The target is a TfoX N-terminal domain-containing protein from Actinomycetes.

Target sequence: MTNDPNLTDRVRDALIAEESLREVSMFGGLSFMVNDKMVVNVRNNGDLLVRVAPERAPELLMRPGAAQAEMGHGRRMGDGWISVTAASVESSPQLDEWLDVAMQYNACSPPARPKSRRPRRNV

Starting minibinder sequence: MSEAEILRLLRAAFRKFMSGEINAGEYFDIRAGLRRAMEENGFDEESFERFQRLAEELERQLQ

This is the structural model for those sequences.
């Protein structure tokens, strides 16, 4: 158990092929950025914060371990922010399903960038 | 664009997020855009550190 890869390492490995990948501390957790937009955040409590298309959020909230994300003090996160328990992404296929959803939104949101600087790792 | 203007814009974006004028996605995009502007304008490492430190200070209000 203690020798298993932690969620941060698993996310990093799953996204390693993304040339623009950056890891940035946000909200006390670690955000994985692709194309200068957040894909997911590994929260301090060990859960995964997932950015998705807002119109898909109602259906995605029905998945095991998914819940409306909160930013503390009742602050609105807006549609498209989902908290996913670490237990619900213990297997690589489970994690990959959520990362695929997040990457689909990431790819649709910003304009394609035919040339970009390689983002700096760690702020 | 100066570092002072960048930091002011970050505070303004966070205030708008806290008030509900913008949602979390919009805040995150503004924050990322401000960092990108610093990178494109050749800000030094100390500026990036101050930016990150301010962001963390603001975001701690949510913890």
């Amino acid at each position: 158990m203690t020798n298993d890869p932690n969620l941060t390492d698993r996310v990093r490995d799953a996204l390693i092929a993304e040339e623009s990948l950056r890891e940035v501390s946000m909200f006390g957790g670690l955000s994985f950025m692709v194309n200068d937009k957040m894909v997911v955040n590994v929260r301090n409590n060990g859960d995964l914060l997932v950015r998705v298309a807002p119109e898909r959020a109602p259906e995605l909230l029905m998945r095991p371990g998914a819940a409306q994300a909160e930013m503390g003090h009742g602050r609105r996160m807006g549609d498209g922010w989902i908290s996913v328990t670490a237990a619900s992404v213990e297997s690589s296929p489970q994690l990959d399903e959520w990362l695929d959803v997040a990457m689909q939104y990431n790819a649709c949101s910003p304009p394609a960038r035919p040339k970009s600087r390689r983002p700096r790792r760690n702020v | 664009m100066s570092e002072a203007e960048i930091l002011r814009l970050l505070r303004a974006a966070f205030r708008k997020f806290m008030s509900g004028e913008i949602n979390a996605g919009e805040y995150f995009d503004i924050r990322a855009g401000l960092r990108r502007a610093m990178e494109e304008n050749g800000f030094d490492e100390e500026s990036f550190e101050r930016f990150q430190r301010l962001a963390e200070e603001l975001e701690r209000q949510l913890q």

All structures and outcomes described here come from computational prediction, and none from measurement.

The first mutant carries A24Y and F28Y in the binder's second helix. Ala24 touches target Met77 and shares a backbone hydrogen bond with it, while Phe28 rests against target Phe27, Met38 and Trp81. Predicted binding is greatly reduced. No reliable complex emerges, possibly because tyrosine is too large for the close backbone approach at position 24.

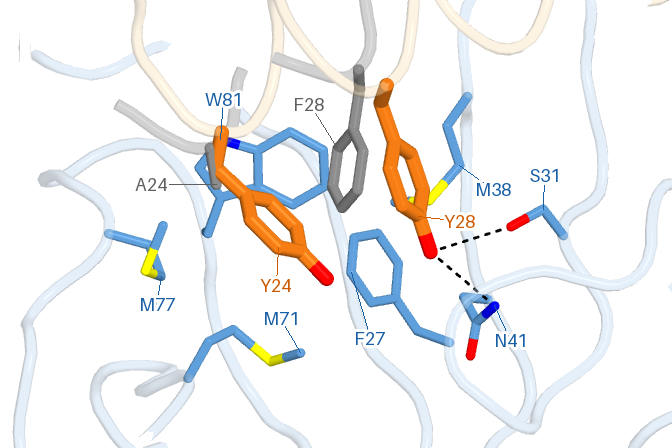
A24Y and F28Y near target Phe27, Met77 and Trp81, with old side chains gray, new ones orange and target residues blue. These views use one predicted model apiece and draw its polar contacts as dashes; some don't hold up in repeat predictions, and the text doesn't count them.

Y27F and E59K alter two binder residues that contact target Phe27, with Glu59, in helix 3, also hydrogen bonding to its backbone. The mutant scores far below the parent sequence. Its placement is uncertain, and either the missing hydroxyl or the reversed charge could be responsible.

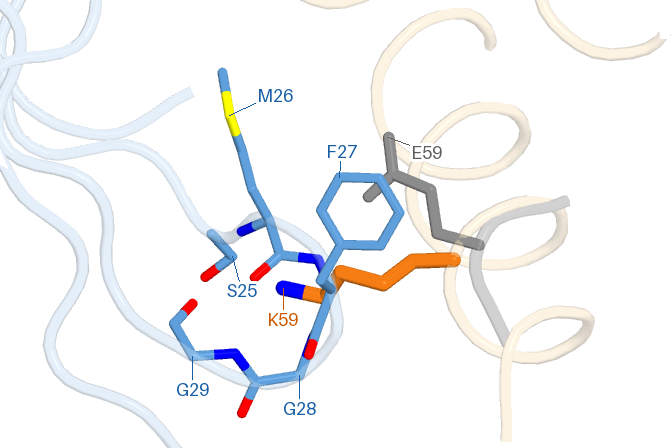
E59K, overlaid on the parent pose, near target Met26, Phe27 and Gly28.

Next, F28Y is paired with R35L in helix 2. Phe28 sits among hydrophobic target residues, and Arg35 lies against the similarly charged target Arg22. The pair is expected to hurt binding. Tyr28 adds target Met26 and Met77, Leu35 meets target Val24, and binder Glu39 forms a salt bridge with target Arg22. These gains do not explain the result, though burying a hydroxyl may be costly.

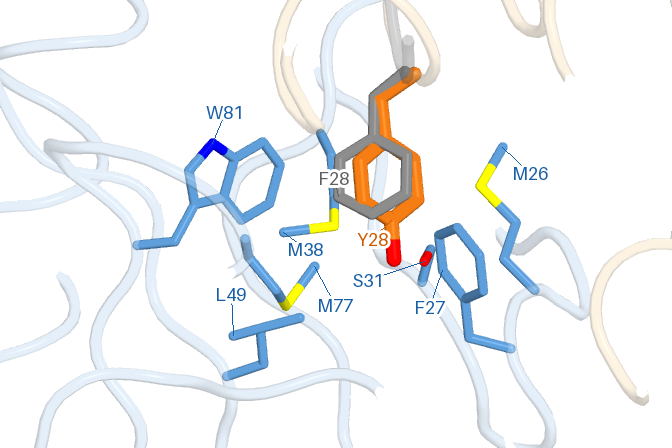
F28Y among target Met26, Phe27, Met38, Met77 and Trp81.

F17M replaces a helix 1 ring touching target Met71, and E39V a helix 2 glutamate with no stable target contact. Predicted binding is improved, and this mutant becomes the parent sequence. Met17 reaches target Phe27 and Arg75, making a backbone hydrogen bond to the latter, while binder Phe28 picks up target Met71. A flexible chain may fit here better than a ring, although neither mutation is tested alone.

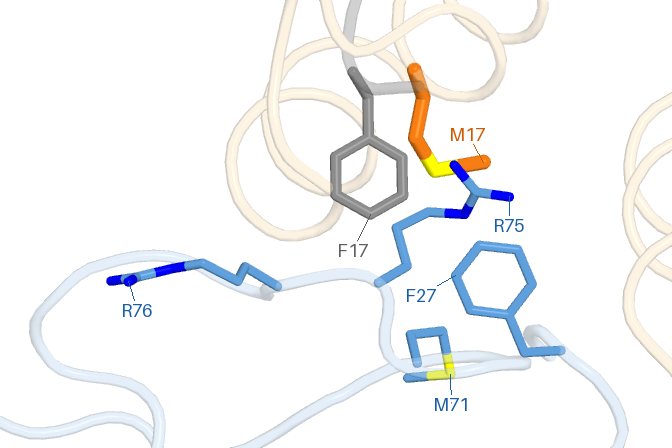
F17M beside target Phe27, Met71 and Arg75.

M18I, R35Y and E59H span all three helices. Met18 contacts target Arg75, Arg35 adjoins target Arg22, and Glu59 bonds to the backbone of target Phe27. The combination is predicted to impair binding severely. With no dependable pose to inspect, loss of the glutamate's hydrogen bond is only one possible cause.

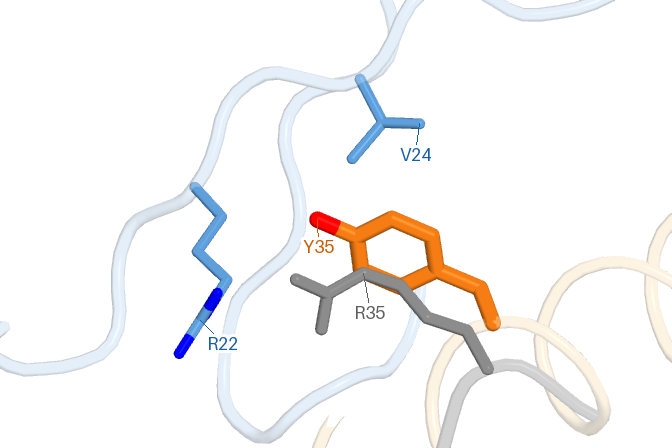
R35Y beside target Arg22 and Val24.

R35Y returns with F28A and E40R, all in helix 2. Phe28 now touches target Met26, Phe27, Met38, Met71, Met77 and Trp81, Arg35 still faces target Arg22, and Glu40 has no lasting partner. This mutant scores above the parent sequence and replaces it. The binder shifts, with Ala28 touching only target Phe27, Met17 leaving that ring, and Tyr35 lying against target Arg22. Relief of charge repulsion and room to settle differently may both contribute.

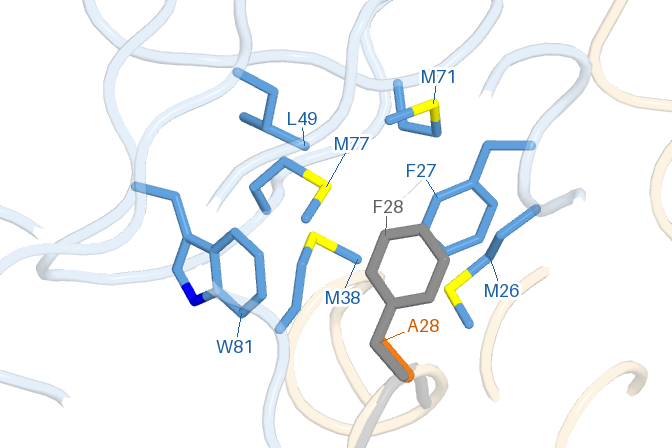
F28A among target Phe27, Met38, Met77 and Trp81.

M17L and R36N change the methionine with a backbone hydrogen bond to target Arg75 and a helix 2 arginine resting on target Asp36. They are predicted to destabilize the complex markedly. Asn36 keeps its partner, but Leu17 only grazes target Arg75, suggesting that the lost bond matters.

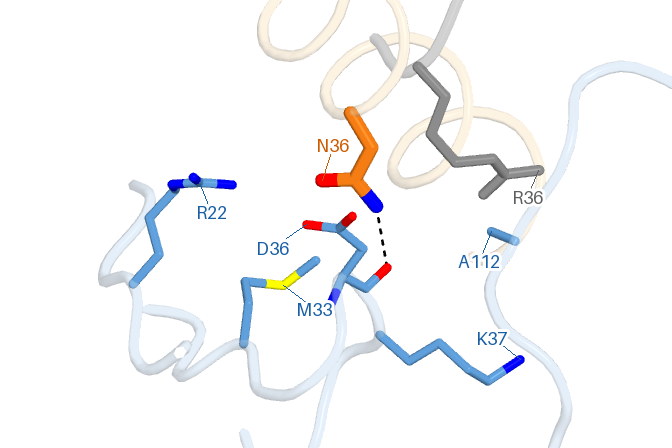
R36N near target Met33, Asp36 and Lys37.

M17Q and R36Q place glutamine at the same two sites, facing target Arg75 and Asp36. Predicted binding is sharply reduced. Gln36 still meets target Asp36, but Gln17 merely brushes target Met71 and Arg75. The binder moves, gaining some helix 2 contacts while Tyr35 leaves target Arg22. Positions 17 and 18 both lose their hydrogen bonds to target Arg75, which may outweigh the gains.

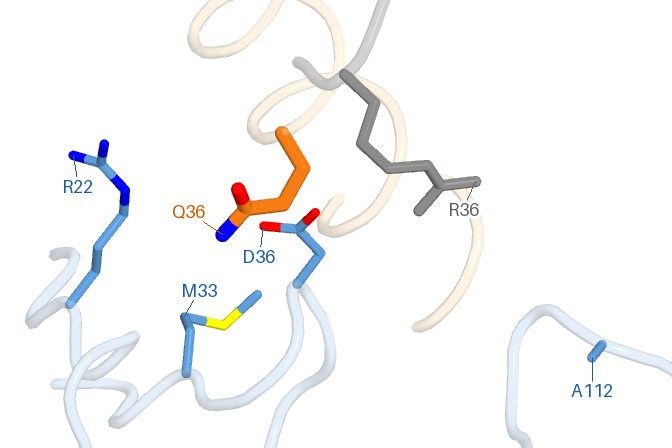
R36Q near target Arg22, Met33 and Asp36.

G25V and E59Y affect two links to the target backbone, from Gly25 in helix 2 to target Met77 and from Glu59 to target Phe27. The mutations are expected to hurt binding badly. No trustworthy pose results. Valine may crowd a junction suited to glycine, and tyrosine may fail to replace the carboxylate.

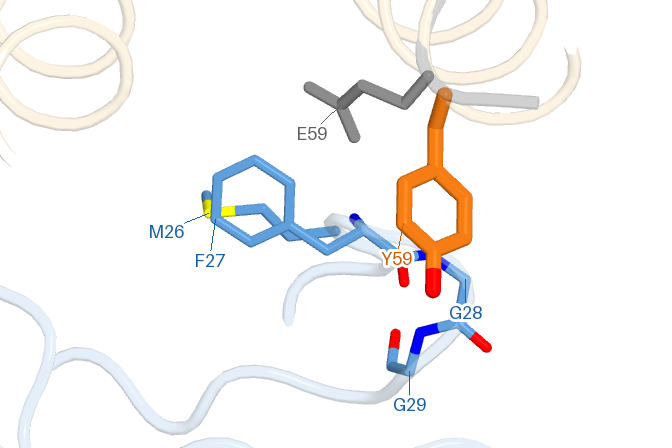
E59Y, overlaid on the parent pose, near target Met26, Phe27 and Gly28.

R36V and E56D shorten the arginine against target Asp36 and a helix 3 glutamate that skims target Ser25. They are predicted to improve binding, and both enter the parent sequence. Val36 retains the contact, while Asp56 has no steady partner. In a shifted pose, binder Ala24, Tyr27 and Ala28 gain target Arg75, Met71 and Trp81, respectively, though Met18 loses its hydrogen bond. Closer seating of helix 2 may help, but the double glutamine mutant makes the same gains, so they cannot be the whole explanation.

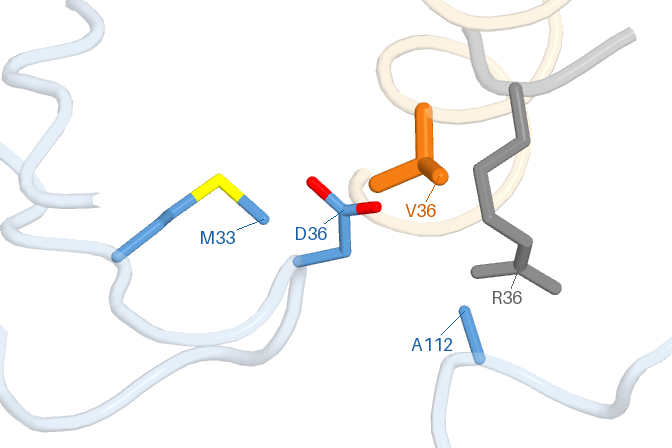
R36V near target Met33, Asp36 and Ala112.

A24W and R40Y put aromatic rings at opposite ends of helix 2. Ala24 nestles against target Met71, Arg75 and Met77 and bonds to the backbone of target Arg76, while Arg40 forms a salt bridge with target Asp36. The result scores far below the parent sequence. Trp24 reaches target Phe27 and Leu49 but loses the backbone bond, and Tyr40 trades the salt bridge for a hydrogen bond. Added bulk apparently cannot repay these losses.

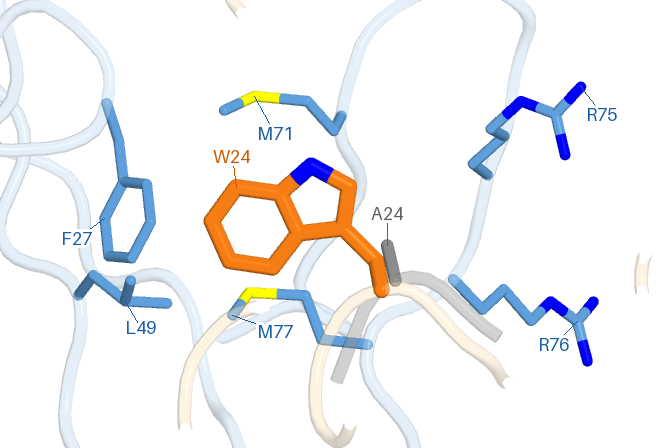
A24W among target Phe27, Leu49, Met71 and Met77.

Another mutant combines R40K, E59M and Q63L. Arg40 pairs with target Asp36, Glu59 bonds to target Phe27, and the terminal Gln63 makes no persistent contact. Predicted binding is reduced. Lys40 preserves the salt bridge, Met59 touches target Phe27 and Met71, and Leu63 grazes target Gly72 and His73. Methionine's failure to keep the hydrogen bond is a plausible cause.

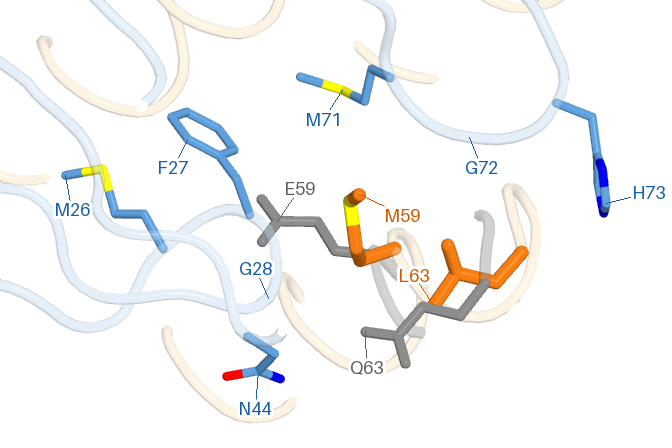
E59M and Q63L near target Phe27, Met71, Gly72 and His73.

R31Q and A32L change helix 2 neighbors that both touch target Met26. Arg31 also contacts target Phe27 and bonds to the backbone of target Ser25. Predicted binding is essentially unchanged, and the parent sequence stays. Leu32 spreads across target Met26, Phe27, Met33 and Met38, but Gln31 lacks the hydrogen bond and binder Glu59 leaves target Phe27. Hydrophobic gains may offset polar losses.

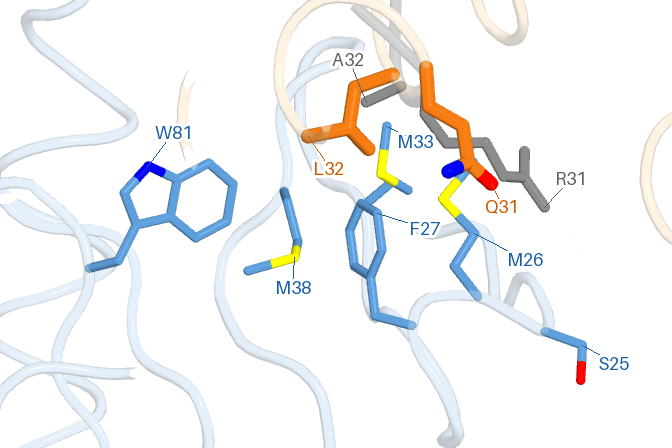
R31Q and A32L near target Ser25, Met26, Phe27, Met33 and Met38.

A24K, Y27K and Q61L come next. Ala24 and Tyr27 share target Met71 and also touch target Arg75 and Phe27, respectively, whereas Gln61 in helix 3 has no regular partner. The mutations are predicted to destabilize the complex greatly. The binder cannot be placed reliably, perhaps because lysines suit neither a hydrophobic patch nor the neighboring arginine.

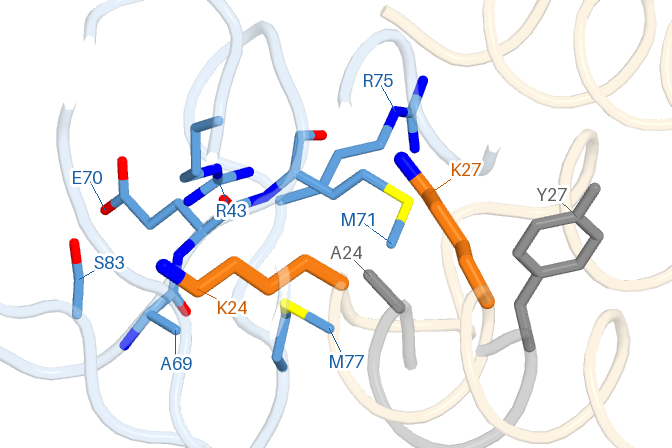
A24K and Y27K, overlaid on the parent pose, near target Met71, Arg75 and Met77.

M18N, E59N and L62F alter the flanking helices, where Met18 touches target Arg75, Glu59 bonds to target Phe27, and Leu62 meets target Met71 and Arg75. Together they are expected to hurt binding substantially. Asn18 disengages, Asn59 only brushes target Arg75, and Phe62 keeps that arginine but loses target Met71. The pose shifts and binder Arg31 releases target Ser25, suggesting that the flanks help position helix 2.

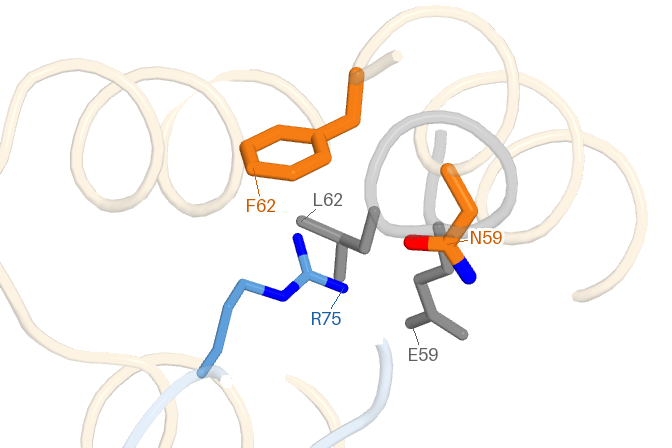
E59N and L62F beside target Arg75, with the parent binder overlaid on the mutant pose.

M18I and A32L replace residues touching target Arg75 and Met26, respectively. The mutant scores about level with the parent sequence and is not kept. Ile18 scarcely reaches its partner, while Leu32 again covers target Met26, Phe27, Met33 and Met38. Binder Arg31 and Glu59 both lose their bonds to the target backbone, so leucine may gain its packing at their expense.

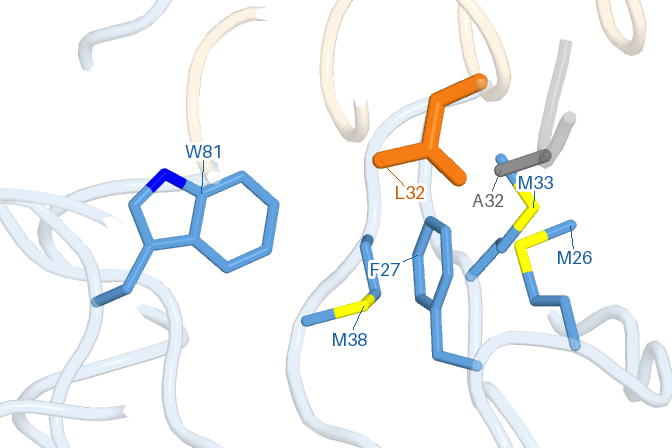
A32L among target Met26, Phe27, Met33 and Met38.

The best design carries F17M, F28A, R35Y, R36V, E39V, E40R and E56D, and its predicted binding is greatly improved over the start.

Final sequence: MSEAEILRLLRAAFRKMMSGEINAGEYADIRAGLYVAMVRNGFDEESFERFQRLADELERQLQ

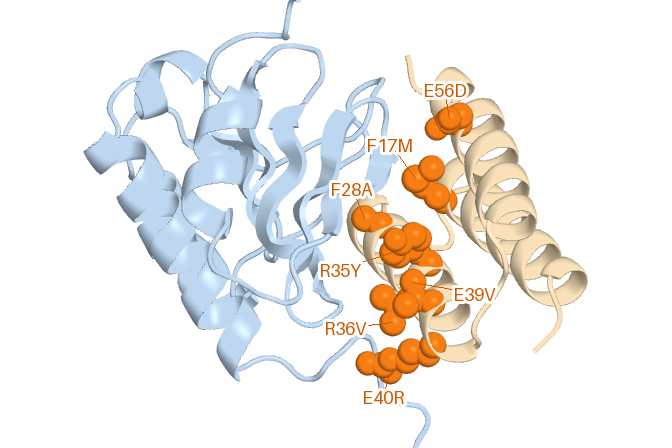
The final complex, with the target pale blue, the binder pale orange and the mutated side chains as orange spheres.

The predictions favor a binder whose second helix lies close against target Phe27 and the surrounding methionines. Small residues suit this approach: binder Ala24 and Gly25 pair with the target backbone, and Ala28 meets target Phe27 and Trp81. Binder Tyr27 supplies aromatic packing, and position 32 accepts alanine or leucine. Farther along, the preferred set has uncharged Tyr35 and Val39 against target Arg22, with Val36 and a positive residue at 40 against target Asp36.

Around this core, the models favor hydrophobic Met18 and Leu62 beside target Arg75, and polar Arg31, Gln52 and Glu59 bonding to the target backbone at Ser25 and Phe27. Methionine also appears preferable at binder position 17, despite making no steady contact in the final complex. The predictions argue against large residues at 24 or 25, lysine at 27 and replacement of Glu59, although each of these is seen only alongside other mutations.